# Tuning a nanobody against a bacterial histidine kinase

The starting design is a 117-residue nanobody that sits against a helical patch and neighboring loops of a histidine kinase from an Ardenticatenales bacterium. The target sequence may be just one domain of that protein. All structures and binding outcomes here are predicted, not measured.

Target: MTEPHRATILVVEDNADNMFVVIELISRMPSVHFVDGYVTGRELFRMIESRPTLIPELILLDIQIPGEDGYMVLKRIRLEPRLAQTRVVALTANVMPQDIEKARLAGFDGFIGKPISFHRFPEQIDRILQGESVWESR

Starting nanobody: DVQLVESGGGVVQPGGSLRLSCVASGYTLSNVVMGWYRQAPGKEREKVAHIFIGDLTNYADSAKGRFTISRDESKNTVYLQMNSLRPEDTAAYYCRAYFLDTKEEYWGQGTLVTVSS

The predicted pose of the binder on its target:
Amino acid sequence: MTEPHRATILVVEDNADNMFVVIELISRMPSVHFVDGYVTGRELFRMIESRPTLIPELILLDIQIPGEDGYMVLKRIRLEPRLAQTRVVALTANVMPQDIEKARLAGFDGFIGKPISFHRFPEQIDRILQGESVWESR
Amino acid sequence: DVQLVESGGGVVQPGGSLRLSCVASGYTLSNVVMGWYRQAPGKEREKVAHIFIGDLTNYADSAKGRFTISRDESKNTVYLQMNSLRPEDTAAYYCRAYFLDTKEEYWGQGTLVTVSS
């Protein structure tokens, strides 16, 4: 009998209060094995480089990272062969239709608007882990 | 206007306990991260604990196992139960509210905790 796969999720978020809420909600999901947060894309890559066997199923990426272009972070993720199957979902406060379309054209696998919904966010994450395309402004 | 008023500080011996209270007014609790922070003399203010909807909590390493954050929505009050107090817990303790929707931050005026023999 095959045990269900439990996901590894990495989060890039610079605001400590948003990070707290996101991490605690995800960590309580039965479908998640490991979740951790990084305040910059640079810190994310430092962690990935230090753990050569770590292959996350999902990266939640705040496009609006101070001092970093979130679209360039996405490009760097896409250049890493180990992360070829990793889903990258945008997590951002910029939820106008043109922002969503820009994220889609850039190659994000999904989009969730901030502030996240306490009641809907775990369900949104589970749908992503099951392979669904989630593009929701909240 | 949002106001936060702390109480419950005092002088206790090592190993003692205190319960801090933070009474909030001027808002309804939704999408608000409440927390306790402390600042010892000559040090930067540091997080002690956070609490959110559904009793989601997180603690600084120095507080784990000894401190418990909780809230009573009917009284619009957040508590910090501090057990097994040590001299290094001596600080001014501040209540903080952070509104995720508006990104507004509010602080109380603090309550002093002194742990000494």
């Amino acid at each position: 009998m095959t045990e269900p796969h439990r996901a590894t999720i990495l989060v890039v978020e610079d605001n400590a209060d948003n990070m707290f809420v996101v991490i605690e909600l995800i960590s309580r999901m039965p479908s998640v094995h490991f979740v951790d947060g990084y305040v910059t894309g640079r810190e994310l890559f430092r962690m990935i480089e230090s753990r050569p066997t770590l292959i996350p199923e999902l990266i939640l990426l705040d496009i609006q990272i101070p001092g970093e272009d979130g679209y360039m972070v996405l490009k760097r993720i896409r250049l890493e062969p180990r992360l070829a199957q990793t889903r990258v979902v945008a997590l951002t406060a910029n939820v106008m239709p043109q922002d969503i379309e820009k994220a889609r054209l850039a190659g994000f696998d999904g989009f969730i608007g901030k502030p996240i919904s306490f009641h809907r966010f775990p369900e949104q994450i589970d749908r992503i882990l099951q392979g669904e395309s989630v593009w929701e402004s909240r | 206007d949002v106001q936060l008023v702390e109480s419950g500080g005092g002088v206790v011996q090592p190993g003692g306990s205190l319960r801090l209270s933070c009474v909030a007014s001027g808002y309804t609790l939704s999408n608000v991260v409440m927390g306790w922070y402390r600042q010892a003399p000559g040090k930067e203010r540091e997080k002690v604990a956070h609490i959110f909807i559904g009793d989601l909590t997180n603690y600084a390493d120095s507080a784990k196992g000894r401190f418990t954050i909780s809230r009573d929505e009917s009284k619009n009050t957040v508590y910090l139960q501090m057990n097994s107090l040590r001299p290094e817990d001596t600080a001014a303790y501040y209540c903080r509210a952070y509104f995720l929707d508006t990104k507004e931050e509010y602080w109380g005026q603090g309550t002093l905790v002194t742990v000494s023999s």

Numbering is sequential along each chain and follows no antibody scheme. CDR2 covers a largely hydrophobic surface: its His50, Phe52 and Asn58 gather around target Phe20, while Ile53 and Leu56 reach target Phe118. CDR3 faces a more polar patch, with Arg96, Tyr98 and Leu100 around target Asp17. Val33 of CDR1 touches both Asp17 and Phe20 on the target.

Each step makes substitutions in the working design, meaning the best nanobody so far, and is compared with it.

## Step 1: Phe52→Leu

Phe52 in CDR2 rests against Phe20 and Val21 on the target helix. With leucine there, predicted affinity falls sharply, and the starting design stays. The variant has no reliable pose, so its contacts cannot be read. Leucine is still hydrophobic, which suggests that its branched shape may fit this spot poorly.

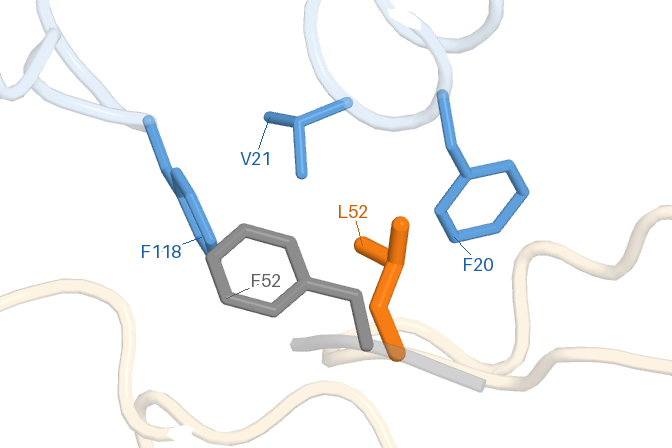
Phe52→Leu beside target Phe20, Val21 and Phe118, with the old side chain gray, the new one orange and target residues blue. Dashes in these pictures mark polar contacts in a single prediction; some don't hold up in repeat predictions, and the text doesn't count them.

## Step 2: Tyr98→Asp

Tyr98 in CDR3 hydrogen-bonds to target Asn15 and lies against target Asp17. Aspartate is strongly disfavored by the calculation, and no dependable complex emerges. A short acidic side chain probably gives up tyrosine's reach while placing a negative charge near the target's own carboxylate.

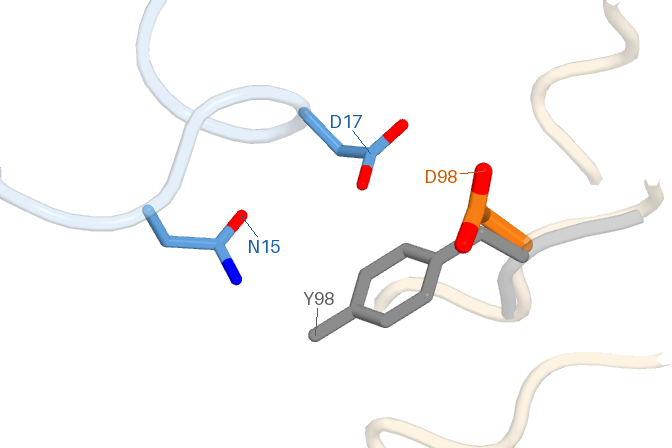
Tyr98→Asp, overlaid on the earlier pose, with target Asn15 and Asp17.

## Step 3: Leu56→Glu

Leu56 in CDR2 nestles among target Glu24, Leu25, Arg28 and Phe118. Predicted affinity falls steeply with glutamate, and the nanobody's placement becomes uncertain. Although target Arg28 offers a positive charge, leucine probably uses the nonpolar parts of these side chains. A carboxylate would have to shed water there and sit near target Glu24.

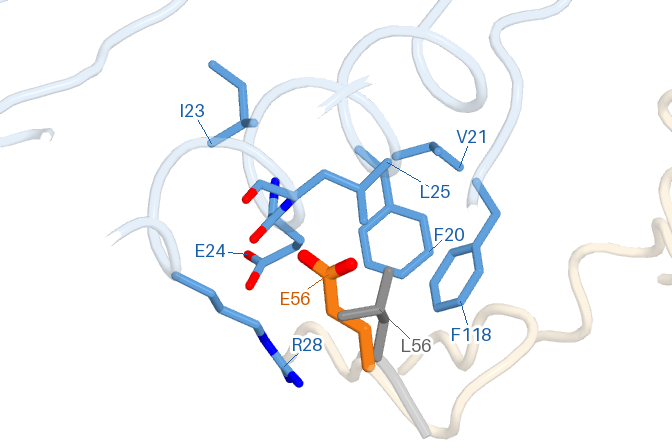
Leu56→Glu, overlaid on the earlier pose, among target residues including Glu24, Leu25, Arg28 and Phe118.

## Step 4: Ile53→Thr + Leu56→Gln + Arg96→Leu + Tyr98→Asn

Ile53 touches target Phe118, and Leu56 lies between that ring and the helix. Arg96 forms a salt bridge with target Asp17, and Tyr98 bonds to target Asn15. The calculation heavily disfavors the combination and finds no convincing pose. It makes hydrophobic contacts polar and removes the bridging charge, so both parts of the interface may suffer, but no single substitution can be blamed.

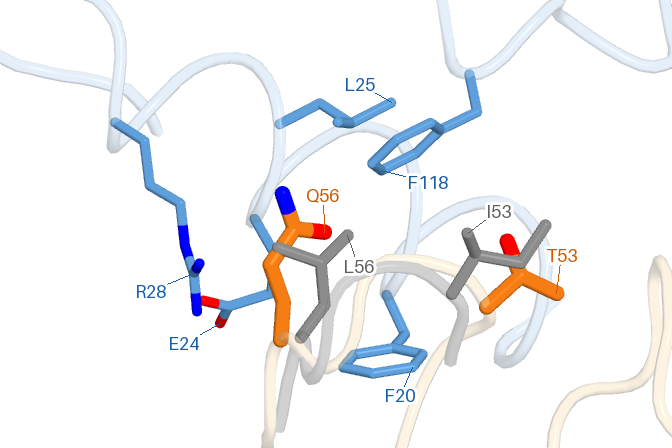
Leu56→Gln + Ile53→Thr, overlaid on the earlier pose, with target Phe20, Glu24, Leu25, Arg28 and Phe118.

## Step 5: His50→Tyr + Leu56→Gln + Tyr98→Phe + Leu100→Phe

His50 meets target Phe20, Leu56 leans on the helix around target Leu25, Tyr98 bonds to target Asn15, and Leu100 touches target Asp17 and Asn18. The result is a large fall in predicted affinity, with no trustworthy pose. Crowding by larger rings, polarity at position 56 and the missing hydroxyl at position 98 could each contribute.

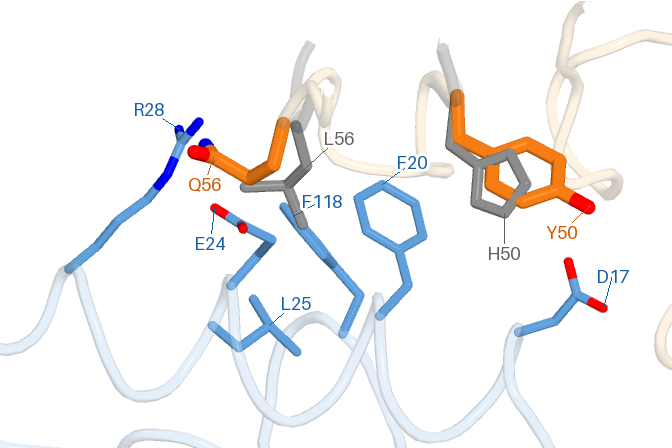
Leu56→Gln + His50→Tyr, overlaid on the earlier pose, with target residues including Asp17, Phe20, Leu25 and Phe118.

## Step 6: Asn31→Asp + His50→Asn + Asn58→Ser + Asp101→Ser

His50 and Asn58 both contact target Phe20. Asn31 in CDR1 only grazes target Arg138, as Asp101 in CDR3 does target Pro115. Predicted affinity rises, and all four substitutions enter the working design.

Asn50 and Ser58 still meet target Phe20, Ser101 still brushes target Pro115, and Asp31 has no lasting partner. The backbone of nanobody Gly54 gains a hydrogen bond to target Arg28. Smaller side chains may let CDR2 settle more comfortably, though the credit belongs to the set.

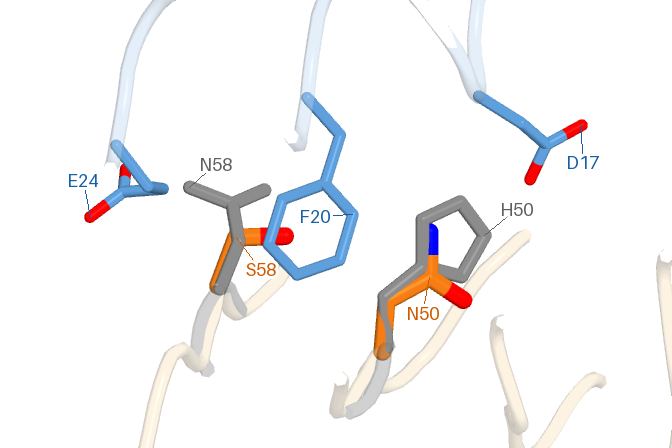
His50→Asn + Asn58→Ser with target Asp17, Phe20 and Glu24.

## Step 7: Gly54→Leu

Gly54 in CDR2 engages target Arg28 through its backbone. Adding a leucine side chain is strongly disfavored by the calculation, so glycine stays. No clear binding mode remains to inspect. The loop, with its present neighboring side chains, may be unable to accommodate the added bulk.

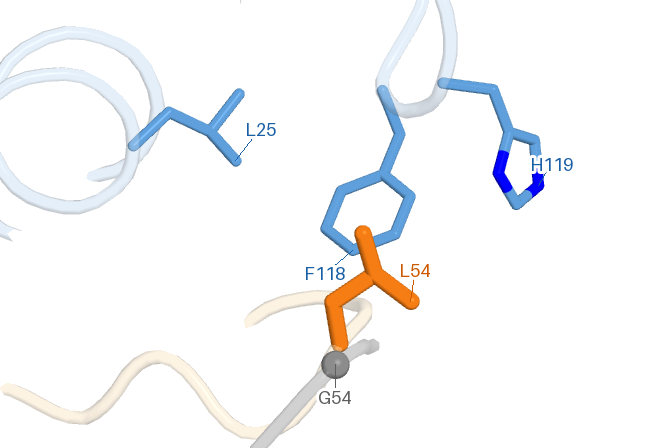
Gly54→Leu, overlaid on the earlier pose, with target Leu25, Phe118 and His119.

## Step 8: Phe52→Ala

In the working design, Phe52 contacts target Phe20, Val21 and Phe118. The calculation favors alanine, which is carried forward.

Ala52 keeps touching both target rings but loses Val21, and nanobody Leu100 now reaches target Phe118. Removing bulk may let the surrounding residues fit more closely, which the larger, branched leucine of step 1 might not allow. That comparison is imperfect, since the rest of the nanobody has also changed.

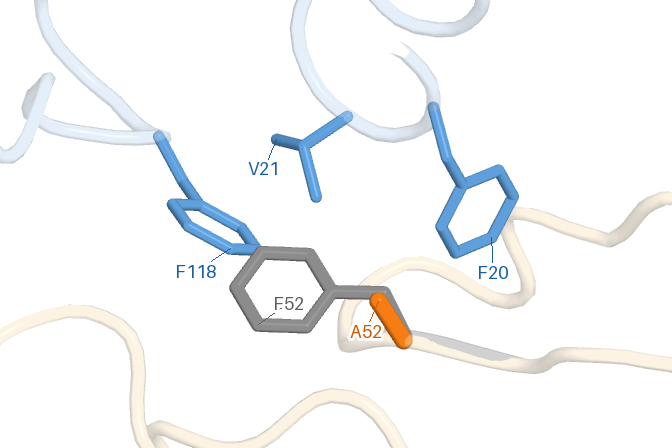
Phe52→Ala with target Phe20, Val21 and Phe118.

## Step 9: Glu105→Lys

Glu105 in CDR3 has no persistent contact with the target. Reversing its charge makes predicted affinity fall, and glutamate is retained. Lysine finds no steady partner on the target either, so the contacts do not explain this loss.

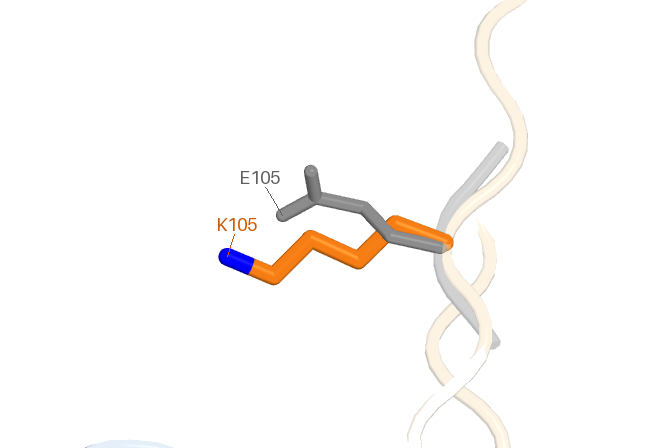
Glu105→Lys, with no target residue near enough to draw.

## Step 10: Asn50→Leu + Ile51→Leu + Leu56→Asp + Arg96→Thr

Asn50 sits against target Phe20, which Ile51 only skims. Leu56 now spans target Phe20, Val21, Glu24, Leu25 and Arg28, while Arg96 pairs with target Asp17. Predicted affinity falls far below that of the working design, and the pose is unresolved. An acid at position 56 recalls step 3, and threonine cannot form the salt bridge, but these effects cannot be separated from the others.

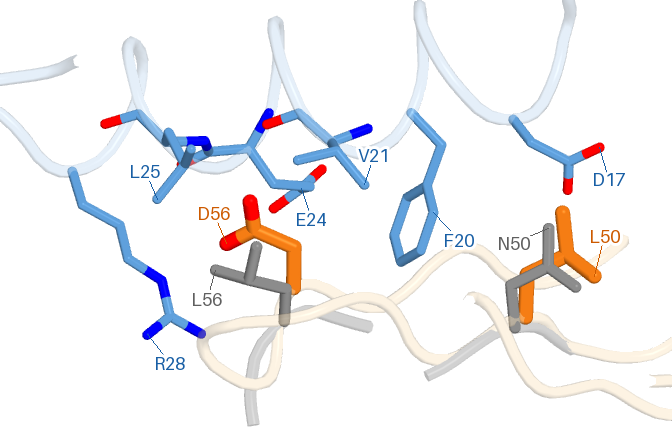
Leu56→Asp + Asn50→Leu, overlaid on the earlier pose, with target residues including Asp17, Phe20, Glu24 and Arg28.

## Step 11: Ile51→Gln

Ile51 in CDR2 makes only glancing contact with target Phe20. Glutamine is disfavored by the calculation and is dropped. It grazes the same ring, but the backbone bond from nanobody Gly54 to target Arg28 disappears. This position typically points into the nanobody's own fold, so isoleucine may help hold CDR2 in shape.

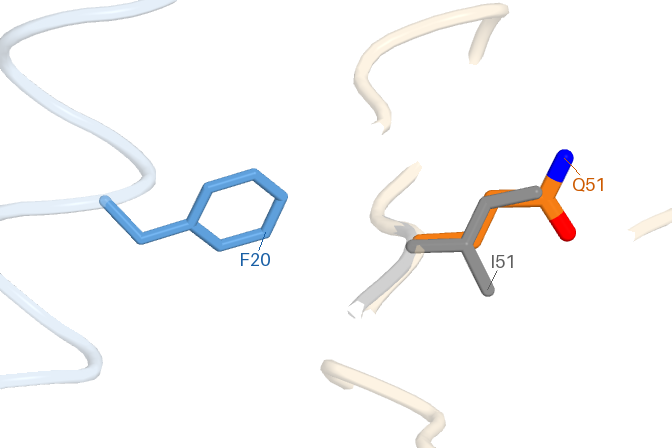
Ile51→Gln with target Phe20.

## Step 12: Leu56→Asn

Leu56 lies along the target helix from Phe20 to Arg28. Asparagine brings a steep fall in predicted affinity and leaves no credible pose. Because it is neutral and roughly similar in shape, the trouble at this position probably goes beyond negative charge to the loss of nonpolar surface.

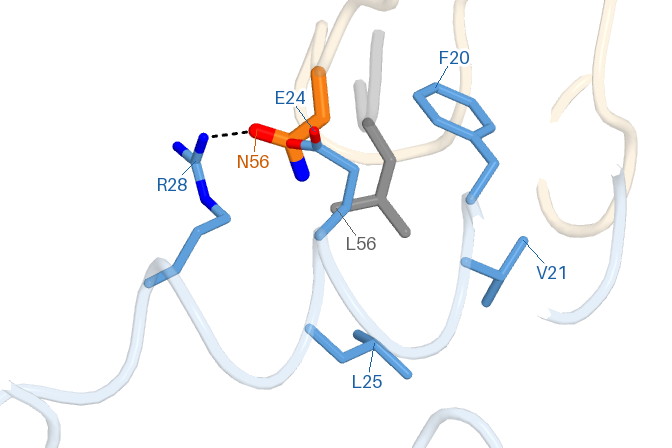
Leu56→Asn with target Phe20, Val21, Glu24, Leu25 and Arg28.

## Step 13: Gly54→Leu

Gly54 still makes its backbone hydrogen bond to target Arg28, in a working design that now carries Ala52. Predicted affinity rises, and Leu54 is adopted.

The backbone bond survives, and the new side chain rests against Phe118 and His119 in the target loop. The only sequence difference from step 7 is Phe52→Ala, so the value of this leucine depends on position 52. Plausibly, removing the ring gives CDR2 room to seat it.

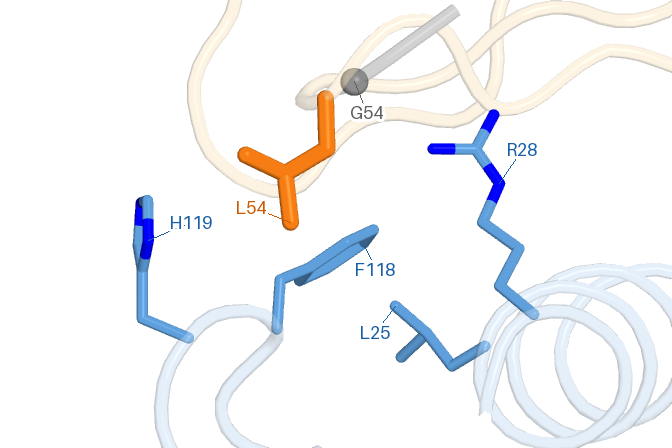
Gly54→Leu with target Leu25, Arg28, Phe118 and His119.

## Step 14: Ser58→Asn

Ser58 borders target Phe20, and this substitution restores the starting residue. Predicted affinity is essentially unchanged, so serine stays. Asparagine touches the same ring, suggesting that either small polar side chain serves here.

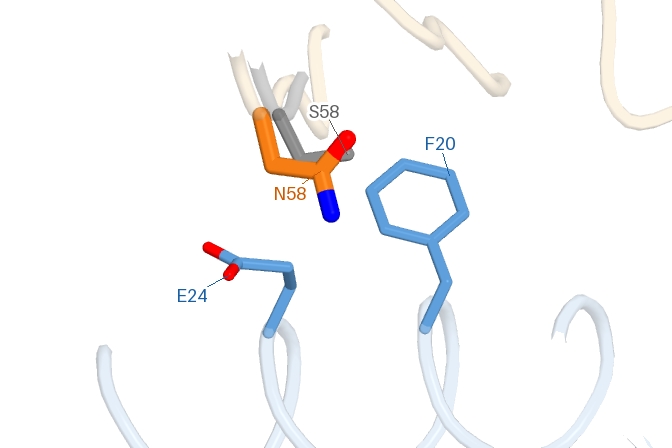
Ser58→Asn with target Phe20 and Glu24.

## Step 15: Asp55→Tyr

Asp55 in CDR2 lies just within reach of target Arg28. The calculation disfavors tyrosine, and aspartate is kept. Tyr55 does make a backbone hydrogen bond to that arginine, so the contacts alone do not account for the loss. Aspartate may supply a longer-range charge attraction that outweighs the new bond.

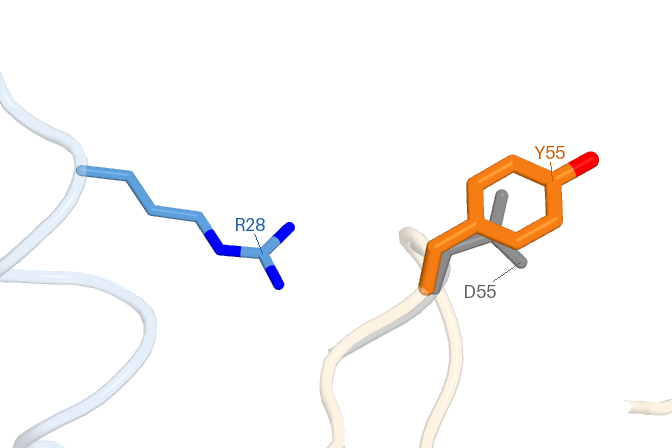
Asp55→Tyr with target Arg28.

## Step 16: Ile53→Val + Leu56→Val + Ser58→Arg + Leu100→Tyr

Ile53, Leu56 and Leu100 all touch target Phe118. Leu56 also covers the helix, Leu100 meets target Asp17 and Asn18, and Ser58 adjoins target Phe20. Predicted affinity falls sharply, with no well-defined complex. The shorter valines may leave gaps while arginine and tyrosine crowd their sites, though none is tested alone.

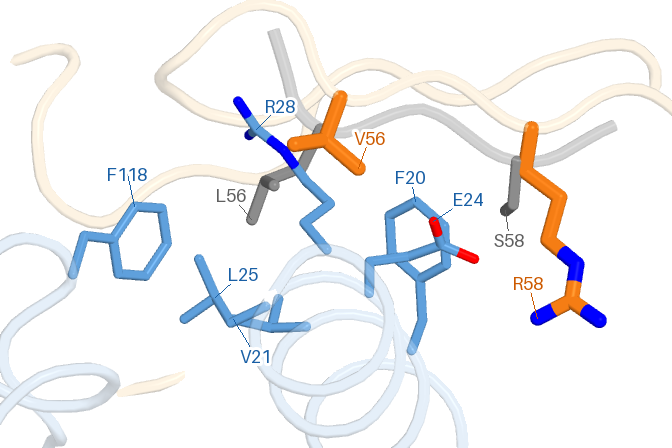
Leu56→Val + Ser58→Arg, overlaid on the earlier pose, with target residues including Phe20, Glu24, Leu25 and Phe118.

## Step 17: Lys103→Gly

Lys103 in CDR3 makes no sustained contact with the target. With glycine, predicted affinity holds about level, and the working design keeps lysine. Glycine does not engage the target either, consistent with a side chain that contributes little to the interface.

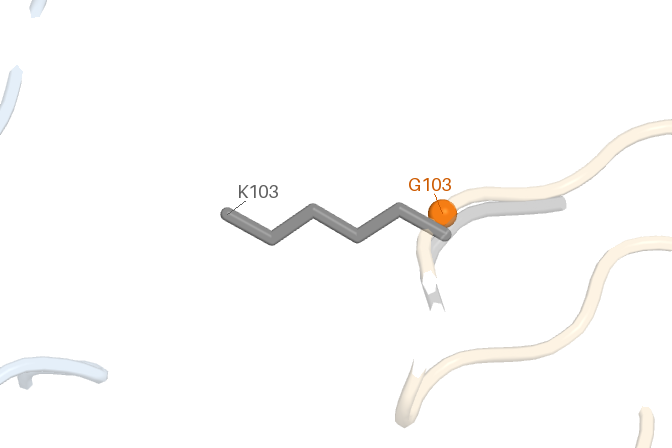
Lys103→Gly, with no target residue near enough to draw.

## Step 18: Tyr98→Thr

Tyr98 lies against target Asn15 and Asp17 and hydrogen-bonds to the former. Threonine is disfavored by the calculation, so tyrosine remains. Thr98 still touches target Asp17 but loses Asn15. Like the aspartate of step 2, it is probably too short to do tyrosine's job, although it adds no repelling charge.

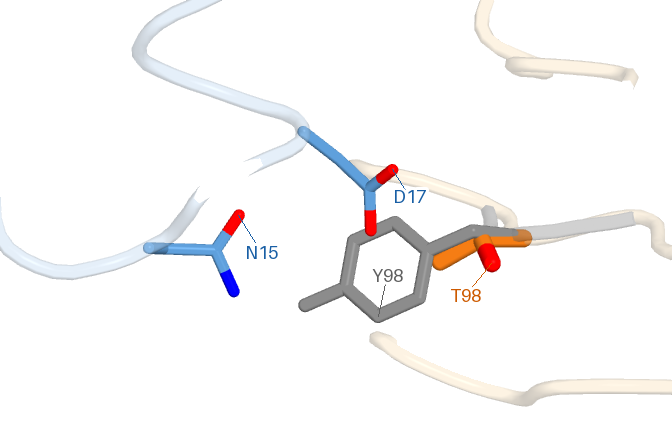
Tyr98→Thr with target Asn15 and Asp17.

## The final design

The best design overall is the one from step 13, carrying Asn31→Asp + His50→Asn + Phe52→Ala + Gly54→Leu + Asn58→Ser + Asp101→Ser. Its predicted affinity is far above that of the start, and its interface is modeled with confidence.

Final nanobody: DVQLVESGGGVVQPGGSLRLSCVASGYTLSDVVMGWYRQAPGKEREKVANIAILDLTSYADSAKGRFTISRDESKNTVYLQMNSLRPEDTAAYYCRAYFLSTKEEYWGQGTLVTVSS

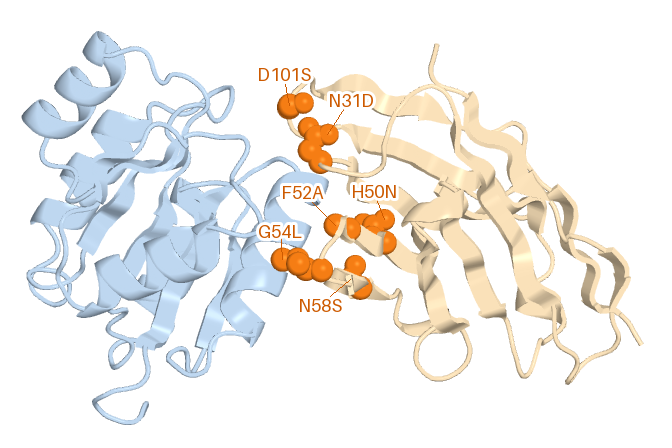
The whole final complex, with the target pale blue, the nanobody pale orange and side chains that differ from the start as orange spheres.

## What this target wants from a binder

The predictions favor hydrophobic coverage of the target helix and the nearby Phe118 loop. Nanobody Leu56 spans both, while Ile53, Leu54 and Leu100 surround target Phe118. Alanine is favored at position 52, and leucine at 54 is favored with it but strongly disfavored with Phe52. Around target Phe20, the favored design uses Val33, Asn50 and a small polar residue at 58.

On the polar side, the predictions favor the reach of Tyr98 to target Asn15. The favored designs also keep the salt bridge from Arg96 to target Asp17, though that arginine is never changed alone, and the backbone bond from position 54 to target Arg28.

They argue against polar or acidic residues at nanobody position 56, short side chains at 98 and, at least in the starting design, leucine at 52. Residues with little direct contact also deserve care: Ile51→Gln, Asp55→Tyr and Glu105→Lys each lower predicted affinity.